# Supplementary Note: Substitutions in an Antibody Fv Facing an Actinomycete ATP-Binding Protein

## The starting design and its footprint

The target was an ATP-binding protein from Actinomycetes, and the sequence used may be a single domain of it.

Target sequence: MDIRIGVQNVAREVALETDASADEVTAQVTEALQNKSLLRLTGAKGETVLIPAEIIGYVELGKETSRPVGFAAGH

The binder was an antibody Fv, a heavy-chain variable domain paired with a light-chain variable domain.

Starting design: VH: EVQLVESGGGLVQPGGSLRLSCAASGFITLGLFRHWVRQAPGKGLEWVASIFPLLGDTSYADSVKGRFTISADTSKNTAYLQMNSLRAEDTAVYYCARSYVDYGSGSSPSSRAMDYWGQGTLVTVSS VL: DIQMTQSPSSLSASVGDRVTITCRASQSISSYLAWYQQKPGKAPKLLIYSASSLQSGVPSRFSGSRSGTDFTLTISSLQPEDFATYYCQQYYSSTNTFGQGTKVEIK

Predicted complex (target, then binder):
């Protein structure tokens, strides 16, 4: 599943392909927001993305899979 | 690209109940507030209720507290308004809207401006 | 609740005119104010957010300003598609509040 993360005041999205389900990602985002902690996401290629909860603007959950992703330009 | 589609409006008698739905098209997006705003015939906009689904925070206008309940199902990209004990003054077009969250320097999430609106669903409360 | 007092309630203007609409908040709301346009039978459309920031896709003839608790929407040269009702809205508090609206009509 492809996910895109909008960071407040940053034009570029963080993009990641994950093996996690939509429910698992939703739970991770919810926990980070509740605890005001670090959102930790692990990509399908073993990459790790760390985002402080207070700068998350949005998290878009896609249905498409099987794309190499990194910190690419969005928008 | 984002469309919000309200449904569930109709004619209902005073004291009745109705449930409105607001389905958002496209991918599920986390970090959104969902809102209901109504407009009585020939009148201005009146905010009704808001929810931040990830944290469950809700707020209501005084005119609807205790009668209306806003809810959301993030997995269905849908927000709801349960309207109970309906009165003639609840007659309006009900719009749903969304807004991005803003954390600012505060400890609690807050709503930004409502950047996408649905086209509304008419609720008529009449005997 | 924060009350938003909008003026005028209506105005008549011609194409090409400069139009100014004002909105006053009953207390400080910082810059957490939006302006919306609504045409008959249509949903509202966001024009201005954060008091002065233009929403994407909105023509540059629209602008917003703030002086304390007084907020202004200006249309620099009125176009035929601008005849509509305009609303301000505060989003400083969780109990969002709209102004009563300003109808802009053809003279």
């Amino acid at each position: 599943m492809d996910i895109r993360i909008g960071v407040q005041n940053v034009a570029r999205e963080v993009a990641l392909e994950t093996d996690a389900s939509a429910d698992e990602v939703t739970a991770q985002v919810t926990e980070a927001l509740q605890n005001k902690s670090l959102l930790r996401l692990t990509g399908a290629k073993g990459e790790t993305v760390l985002i402080p909860a207070e700068i998350i603007g949005y998290v878009e959950l896609g249905k498409e899979t099987s794309r190499p992703v990194g910190f690419a330009a969005g928008h | 690209e984002v469309q919000l589609v309200e449904s569930g409006g109709g004619l209902v008698q005073p004291g009745g109940s109705l449930r409105l739905s607001c389905a958002a098209s496209g991918f599920i997006t986390l970090g959104l507030f969902r809102h209901w705003v109504r407009q009585a015939p020939g009148k201005g906009l009146e905010w009704v209720a808001s929810i931040f689904p990830l944290l469950g925070d809700t707020s209501y206008a005084d005119s609807v507290k205790g009668r209306f309940t806003i809810s959301a199902d993030t997995s269905k990209n849908t927000a709801y308004l349960q309207m109970n004990s309906l009165r003639a003054e609840d007659t309006a077009v009900y719009y749903c809207a969304r807004s991005y969250v803003d954390y600012g320097s505060g400890s609690s999430p807050s709503s930004r401006a409502m950047d996408y609106w649905g086209q509304g669903t008419l609720v008529t409360v009449s005997s | 609740d924060i009350q938003m007092t909008q003026s005028p309630s209506s105005l008549s203007a011609s194409v090409g005119d400069r139009v100014t609409i004002t909105c006053r908040a009953s207390q400080s709301i910082s810059s957490y104010l939006a302006w919306y346009q609504q045409k008959p039978g249509k949903a509202p459309k966001l024009l201005i957010y954060s008091a002065s920031s233009l929403q994407s896709g909105v023509p540059s003839r629209f602008s917003g300003s703030r002086s304390g608790t007084d907020f202004t929407l200006t249309i620099s040269s009125l176009q035929p598609e601008d005849f509509a009702t305009y609303y301000c809205q505060q989003y400083y508090s969780s109990t969002n509040t709209f102004g009563q609206g300003t109808k802009v009509e053809i003279k």

Residues are numbered sequentially along each chain, not by an antibody numbering scheme. Every structure and every outcome below came from a computer model's view of the interface, not from a laboratory measurement, and whether any of these designs binds is unknown.

In the starting model, the heavy chain made the main contacts. Its CDR-H1 ran beside the target strand G57 to L61: heavy-chain I28 and L30 formed backbone hydrogen bonds with target L61 and V59, and the L30 side chain sat among target T26, V29, V59 and L61. Heavy-chain F27 lay against target E60, L61 and G62. From CDR-H2, heavy-chain L54 and L55 reached the target helix at L33, and L55 also met Q34. From CDR-H3, heavy-chain Y100 met target Y58, while Y103 touched L33, E54 and I56.

Each candidate carried one or two substitutions and was compared with the parent, meaning the best design up to that point. A candidate became the new parent only if it was predicted to bind better.

## CDR-H2 and CDR-H3 at the helix and the Q8 loop

The first candidate carried L55->I/D102->I, in heavy-chain CDR-H2 and CDR-H3. It was predicted to bind much worse, and the parent stayed as it was. In the parent, heavy-chain L55 rested on target L33 and Q34, while D102 made only slight contact with Q8. Neither new isoleucine was placed with confidence. Isoleucine is as greasy as leucine but branches differently, so a poorer fit against the helix is a reasonable inference. The loss of charge at position 102 may also have mattered, and the pair cannot be separated.

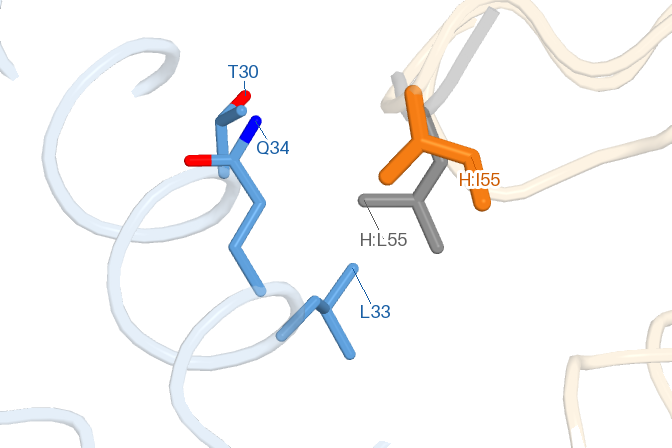
Heavy-chain L55->I near target T30, L33 and Q34, with the old side chain in gray, the new one in orange and the target in blue, the variant being laid onto the earlier design's pose. Only one of the repeated predictions is pictured each time, with dashes for its possible hydrogen bonds; only those that persist from model to model count as bonds in the text.

Another candidate changed two CDR-H3 positions, V101->P/Y103->R, both on the heavy chain. It scored far below the parent in the prediction and was not carried forward. Heavy-chain Y103 had covered target L33, E54 and I56, and V101 had lightly touched Q8, I56 and G57; the model held neither replacement in a confident position. Arginine's charge probably suited the greasy L33 and I56 poorly, even with acidic E54 nearby. That is an inference, and the proline could equally have contributed.

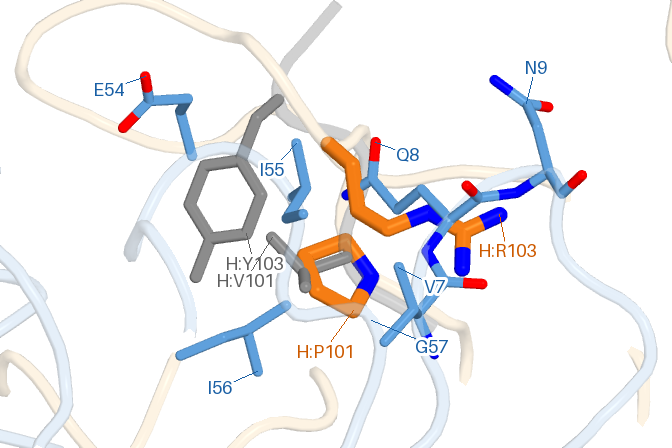
Heavy-chain Y103->R and V101->P near target Q8, E54, I56 and G57, with the variant laid onto the earlier design's pose.

## CDR-H1 beside the target strand

The next candidate joined a CDR-H1 substitution to one late in CDR-H3: G31->N/R112->G on the heavy chain. Predicted binding was reduced, though less severely than in the two candidates before it, and the parent was kept. Both original residues made only marginal contacts, heavy-chain G31 with target G57 and R112 with Q8, and neither replacement was confidently placed. Asparagine added a side chain where glycine had none, which may have crowded the strand. Removing the long, charged arginine is another possible cause.

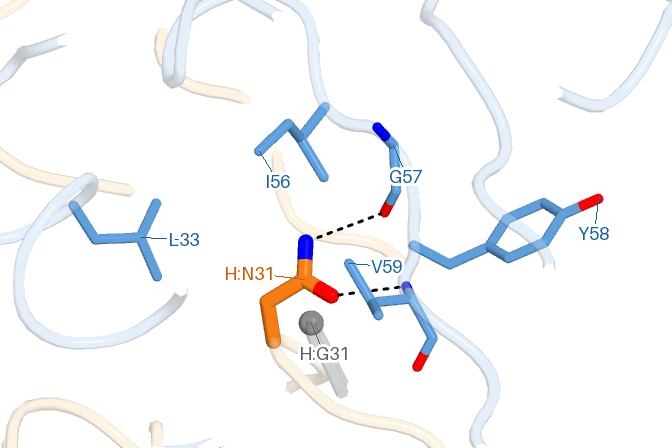
Heavy-chain G31->N near target I56, G57, Y58 and V59.

L30->F/V101->L paired a CDR-H1 substitution with one in CDR-H3, again on the heavy chain. The modelled interface deteriorated badly, so the parent was unchanged. Heavy-chain L30 had filled a nonpolar site formed by target T26, V29, V59 and L61, with its backbone bonded to V59. No confident contacts remained for F30 or for L101. A flat aromatic ring is larger and differently shaped than leucine, so a poor fit in this site is a fair inference, but the substitution at V101 clouds it.

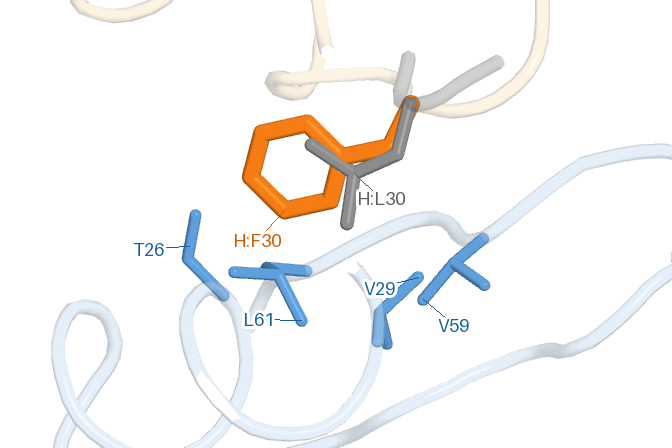
Heavy-chain L30->F near target T26, V29, V59 and L61.

Tryptophan was tried at the same CDR-H1 position, together with leucine in CDR-H3: L30->W/Y103->L. This candidate came out far behind the parent in the prediction and was set aside. The heavy-chain L30 contacts with target T26, V29, V59 and L61 had no confident counterpart in W30, nor did the Y103 contacts with L33, E54 and I56 in L103. Tryptophan is bulkier still than phenylalanine, and its size may have been too much for the site. What leucine did at position 103 cannot be told from this pair.

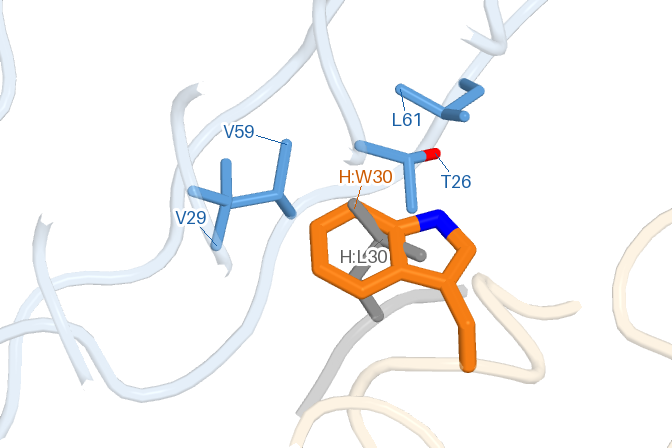
Heavy-chain L30->W near target T26, V29, V59 and L61, with the variant laid onto the earlier design's pose.

T29->F/L30->I altered two neighbors in heavy-chain CDR-H1. It was predicted to bind much worse, and the parent remained in place. Heavy-chain T29 had only brushed target Y58, V59 and E60, whereas L30 was central to the nonpolar site; neither new side chain was positioned with confidence. Isoleucine matches leucine in size and greasiness, so if L30->I was responsible, the site may be sensitive to side-chain shape as well as polarity. The large ring at position 29 is an alternative explanation.

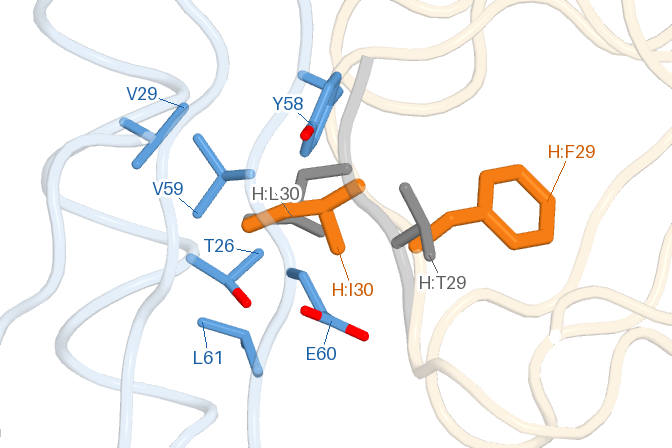
Heavy-chain L30->I and T29->F near target T26, V29, Y58, V59, E60 and L61.

## The edge of CDR-H1 and the tip of CDR-H3

F27->P/G106->S replaced a phenylalanine at the start of heavy-chain CDR-H1 and a glycine in CDR-H3. This candidate was predicted to bind better and became the new parent. The contacts do not explain the gain. Heavy-chain F27 had touched target E60, L61 and G62, while P27 kept only E60, and position 106 had no steady target contact before or after. Proline is more rigid than phenylalanine, which might have steadied the loop, but this is conjecture, and the two substitutions were not tested apart.

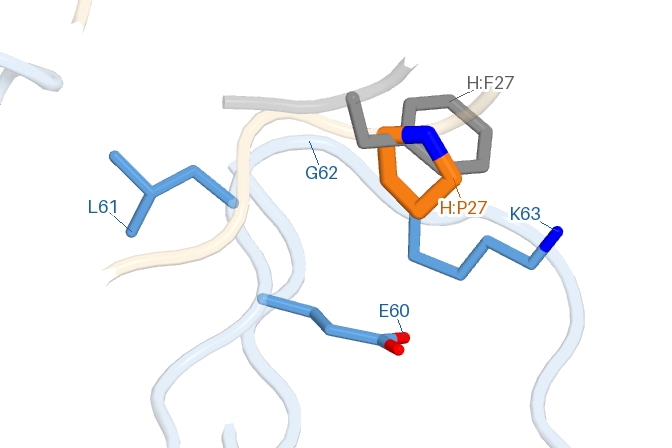
Heavy-chain F27->P near target E60, L61 and G62.

Y100->R was a single substitution in heavy-chain CDR-H3. It scored below the parent, which therefore stood. Arginine still lay against target Y58, as tyrosine had, and contacts even appeared elsewhere: heavy-chain L54 reached V29 and T30, and Y103 reached K36. Extra contacts thus did not bring better predicted binding. One inference is that an aromatic ring suits Y58 better than a charged chain does. Because nothing else was altered, the predicted loss belongs to this substitution.

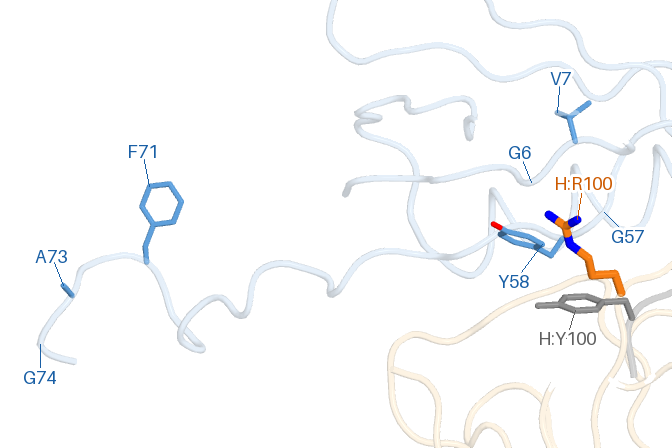
Heavy-chain Y100->R near target G57 and Y58.

## CDR-H1 and CDR-H2 between strand and helix

T29->Q/L54->I combined substitutions in heavy-chain CDR-H1 and CDR-H2. The modelled interface improved, and this candidate became the parent. Heavy-chain T29 had touched target Y58; Q29 kept that contact and added packing and a hydrogen bond with E60. L54 had met only L33, whereas I54 met V29, T30 and L33. Elsewhere, heavy-chain L32 gained Y58, Y100 gained G57, and the V101 backbone formed a hydrogen bond to Q8. A polar side chain beside acidic E60 is a sensible match, though this pair alone does not divide the credit.

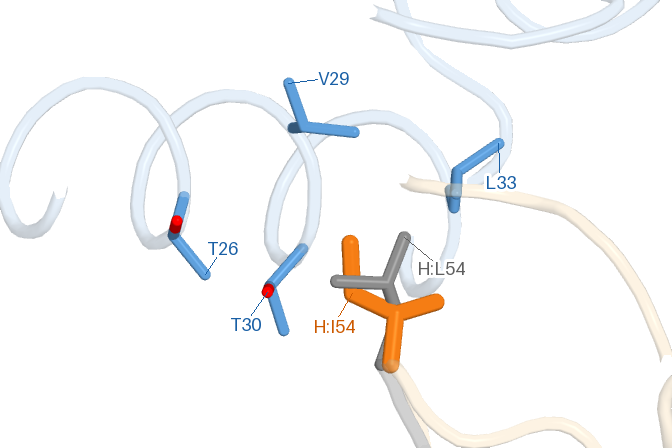
Heavy-chain L54->I near target T26, V29, T30 and L33.

L30->R/Y100->I returned to the central CDR-H1 position and to CDR-H3 on the heavy chain. Predicted binding was greatly reduced, and the parent was retained. Heavy-chain L30 had been packed against target T26, V29 and L61, and Y100 against G57 and Y58; neither replacement had a confident position. Placing a positive charge in a mostly nonpolar site is a likely cause. The loss of the tyrosine ring may have added to it.

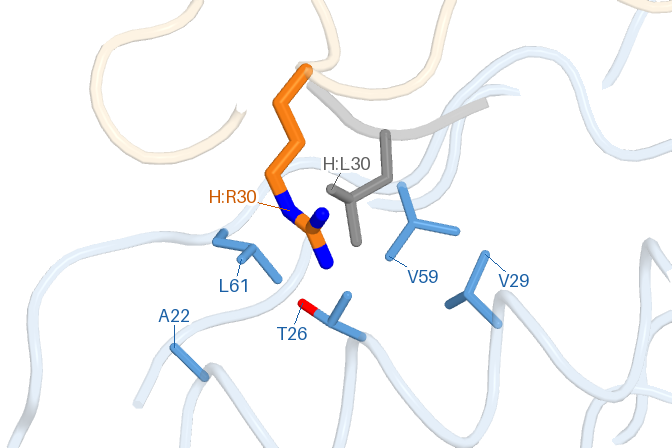
Heavy-chain L30->R near target T26, V29, V59 and L61, with the variant laid onto the earlier design's pose.

L30->Y/I54->D again joined heavy-chain CDR-H1 to CDR-H2. The candidate scored far below the parent, which was not replaced. The parent's I54 had rested on target V29, T30 and L33, and its L30 on T26, V29 and L61, yet the model gave no dependable placement for D54 or Y30. Aspartate is charged and short, a poor match by inference for the greasy V29 and L33. Tyrosine's bulk and polarity at position 30 could also have contributed.

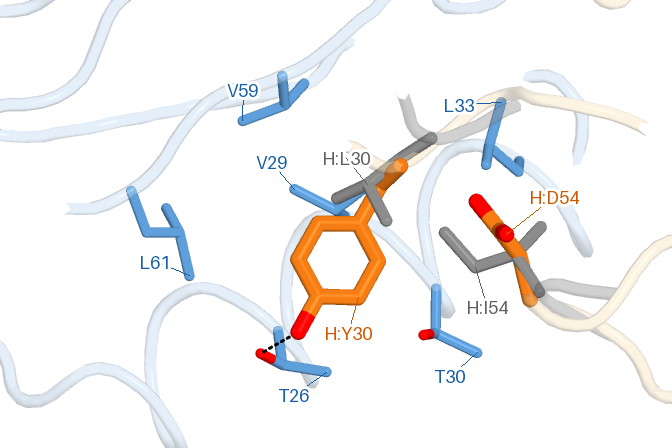
Heavy-chain L30->Y and I54->D near target T26, V29, T30, L33, V59 and L61.

P27->R/I28->M changed two adjacent residues at the start of heavy-chain CDR-H1. It was predicted to bind much worse, so the parent was kept. The contacts alone would not have suggested this. R27 formed a salt bridge with target D2 and touched E60, L61 and G62, where P27 had met only E60, and M28 kept both the backbone bonding and the packing at L61. However, R27 also came close to target R4, and heavy-chain Q29 lost its contact with Y58. Repulsion between the two arginines is a plausible but partial reason.

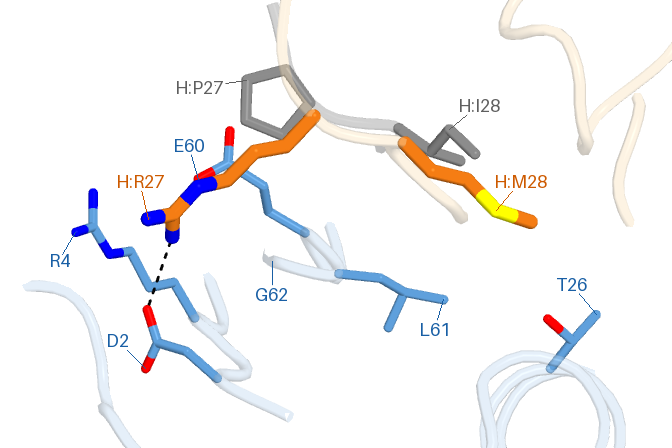
Heavy-chain P27->R and I28->M near target D2, R4, E60, L61 and G62.

I54->L was a single substitution in heavy-chain CDR-H2, restoring the residue of the starting design. The candidate came out behind in the prediction, and the parent held. Leucine kept target V29 and T30 but lost L33. The two side chains are equal in size and greasiness, so their different branching is the likely reason. With no other change present, this result indicates that isoleucine was itself favored at position 54 in this parent.

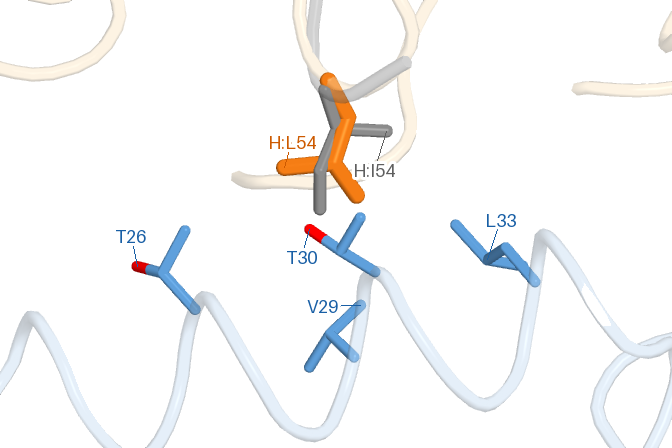
Heavy-chain I54->L near target V29, T30 and L33.

L30->K/L32->V placed two substitutions in heavy-chain CDR-H1. Predicted binding was much reduced, and the parent did not change. Heavy-chain L30 had contacted target T26, V29 and L61, and L32 had contacted Y58; neither K30 nor V32 was modelled with confidence. Lysine's charge is poorly matched to the nonpolar site, which is the simplest inference. The smaller valine may also have covered Y58 less well.

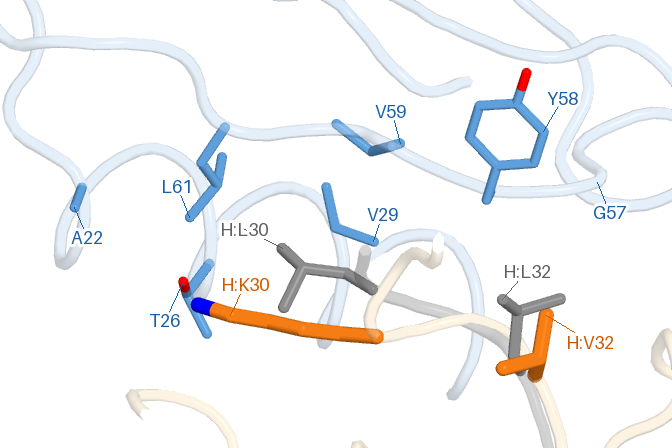
Heavy-chain L30->K and L32->V near target T26, V29, Y58, V59 and L61.

## CDR-H3 at the K36 loop

Y103->I was a single substitution in heavy-chain CDR-H3. It was predicted to bind better than the parent and replaced it. Heavy-chain Y103 had touched target L33, A53 and E54; I103 gave up L33, kept A53 and E54, and added packing on K36 along with a backbone hydrogen bond to it. The G104 backbone also bonded to K36, and light-chain Y49 formed a hydrogen bond to N9. The smaller side chain may have let the loop settle closer to K36, an inference that fits the new contacts.

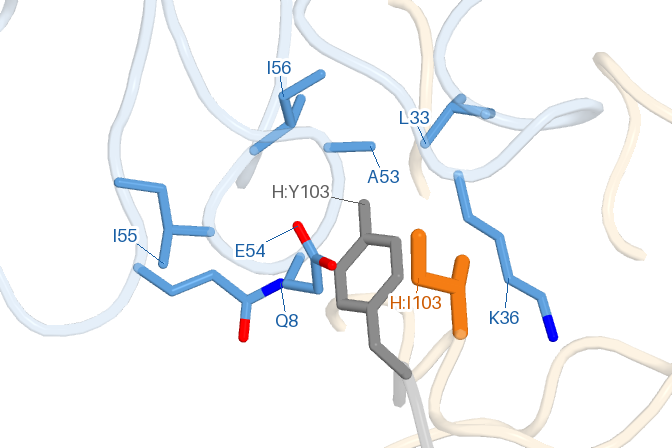
Heavy-chain Y103->I near target L33, K36, A53 and E54.

## The final design and what this target wants

The design carried out of this last comparison was the overall best, predicted to bind far better than the starting design. It combined F27->P, T29->Q, L54->I, Y103->I and G106->S, all on the heavy chain.

Final design: VH: EVQLVESGGGLVQPGGSLRLSCAASGPIQLGLFRHWVRQAPGKGLEWVASIFPILGDTSYADSVKGRFTISADTSKNTAYLQMNSLRAEDTAVYYCARSYVDIGSSSSPSSRAMDYWGQGTLVTVSS VL: DIQMTQSPSSLSASVGDRVTITCRASQSISSYLAWYQQKPGKAPKLLIYSASSLQSGVPSRFSGSRSGTDFTLTISSLQPEDFATYYCQQYYSSTNTFGQGTKVEIK

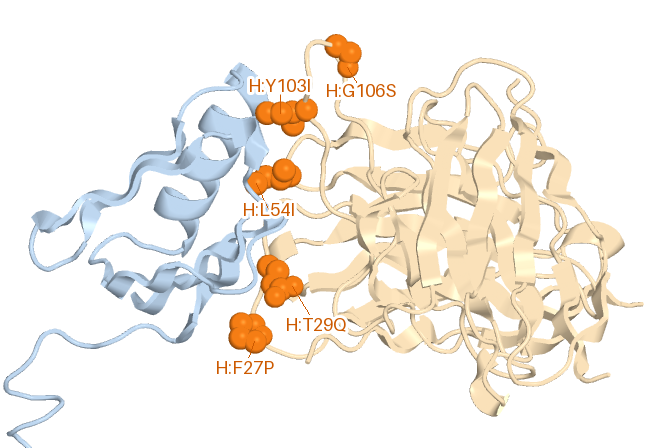
The whole final complex, with the target in pale blue, the binder in pale orange and the side chains that differ from the start shown as orange spheres.

The predictions favored a nonpolar core flanked by selective polar contacts. At heavy-chain position 30, leucine facing target T26, V29 and L61 was the residue to keep: aromatic, charged and isoleucine replacements all accompanied large predicted losses, though always alongside a second substitution. At position 54, isoleucine against V29, T30 and L33 was favored over leucine in a direct comparison, and the aspartate pair fared far worse. Leucine at position 55, against L33 and Q34, was also best left alone, on the weaker evidence of one paired substitution.

Along the strand, glutamine at position 29 offered E60 a polar partner, but its gain arrived together with L54->I. Proline at position 27 likewise came with G106->S, and arginine there was disfavored only in company with I28->M. Tyrosine at position 100 was preferred over arginine when tested alone, and the isoleucine pair pointed the same way, consistent with a need for an aromatic ring near G57 and Y58.

In CDR-H3, isoleucine at position 103 was favored over tyrosine, while arginine and leucine there were seen only within much weaker pairs. In the final model, the backbones of heavy-chain residues 103 to 106 all bonded to K36, and V101 and R112 both bonded to Q8, so this loop's shape seems worth preserving. The predictions advise against putting charge into the nonpolar core, and against judging a substitution by its number of contacts alone.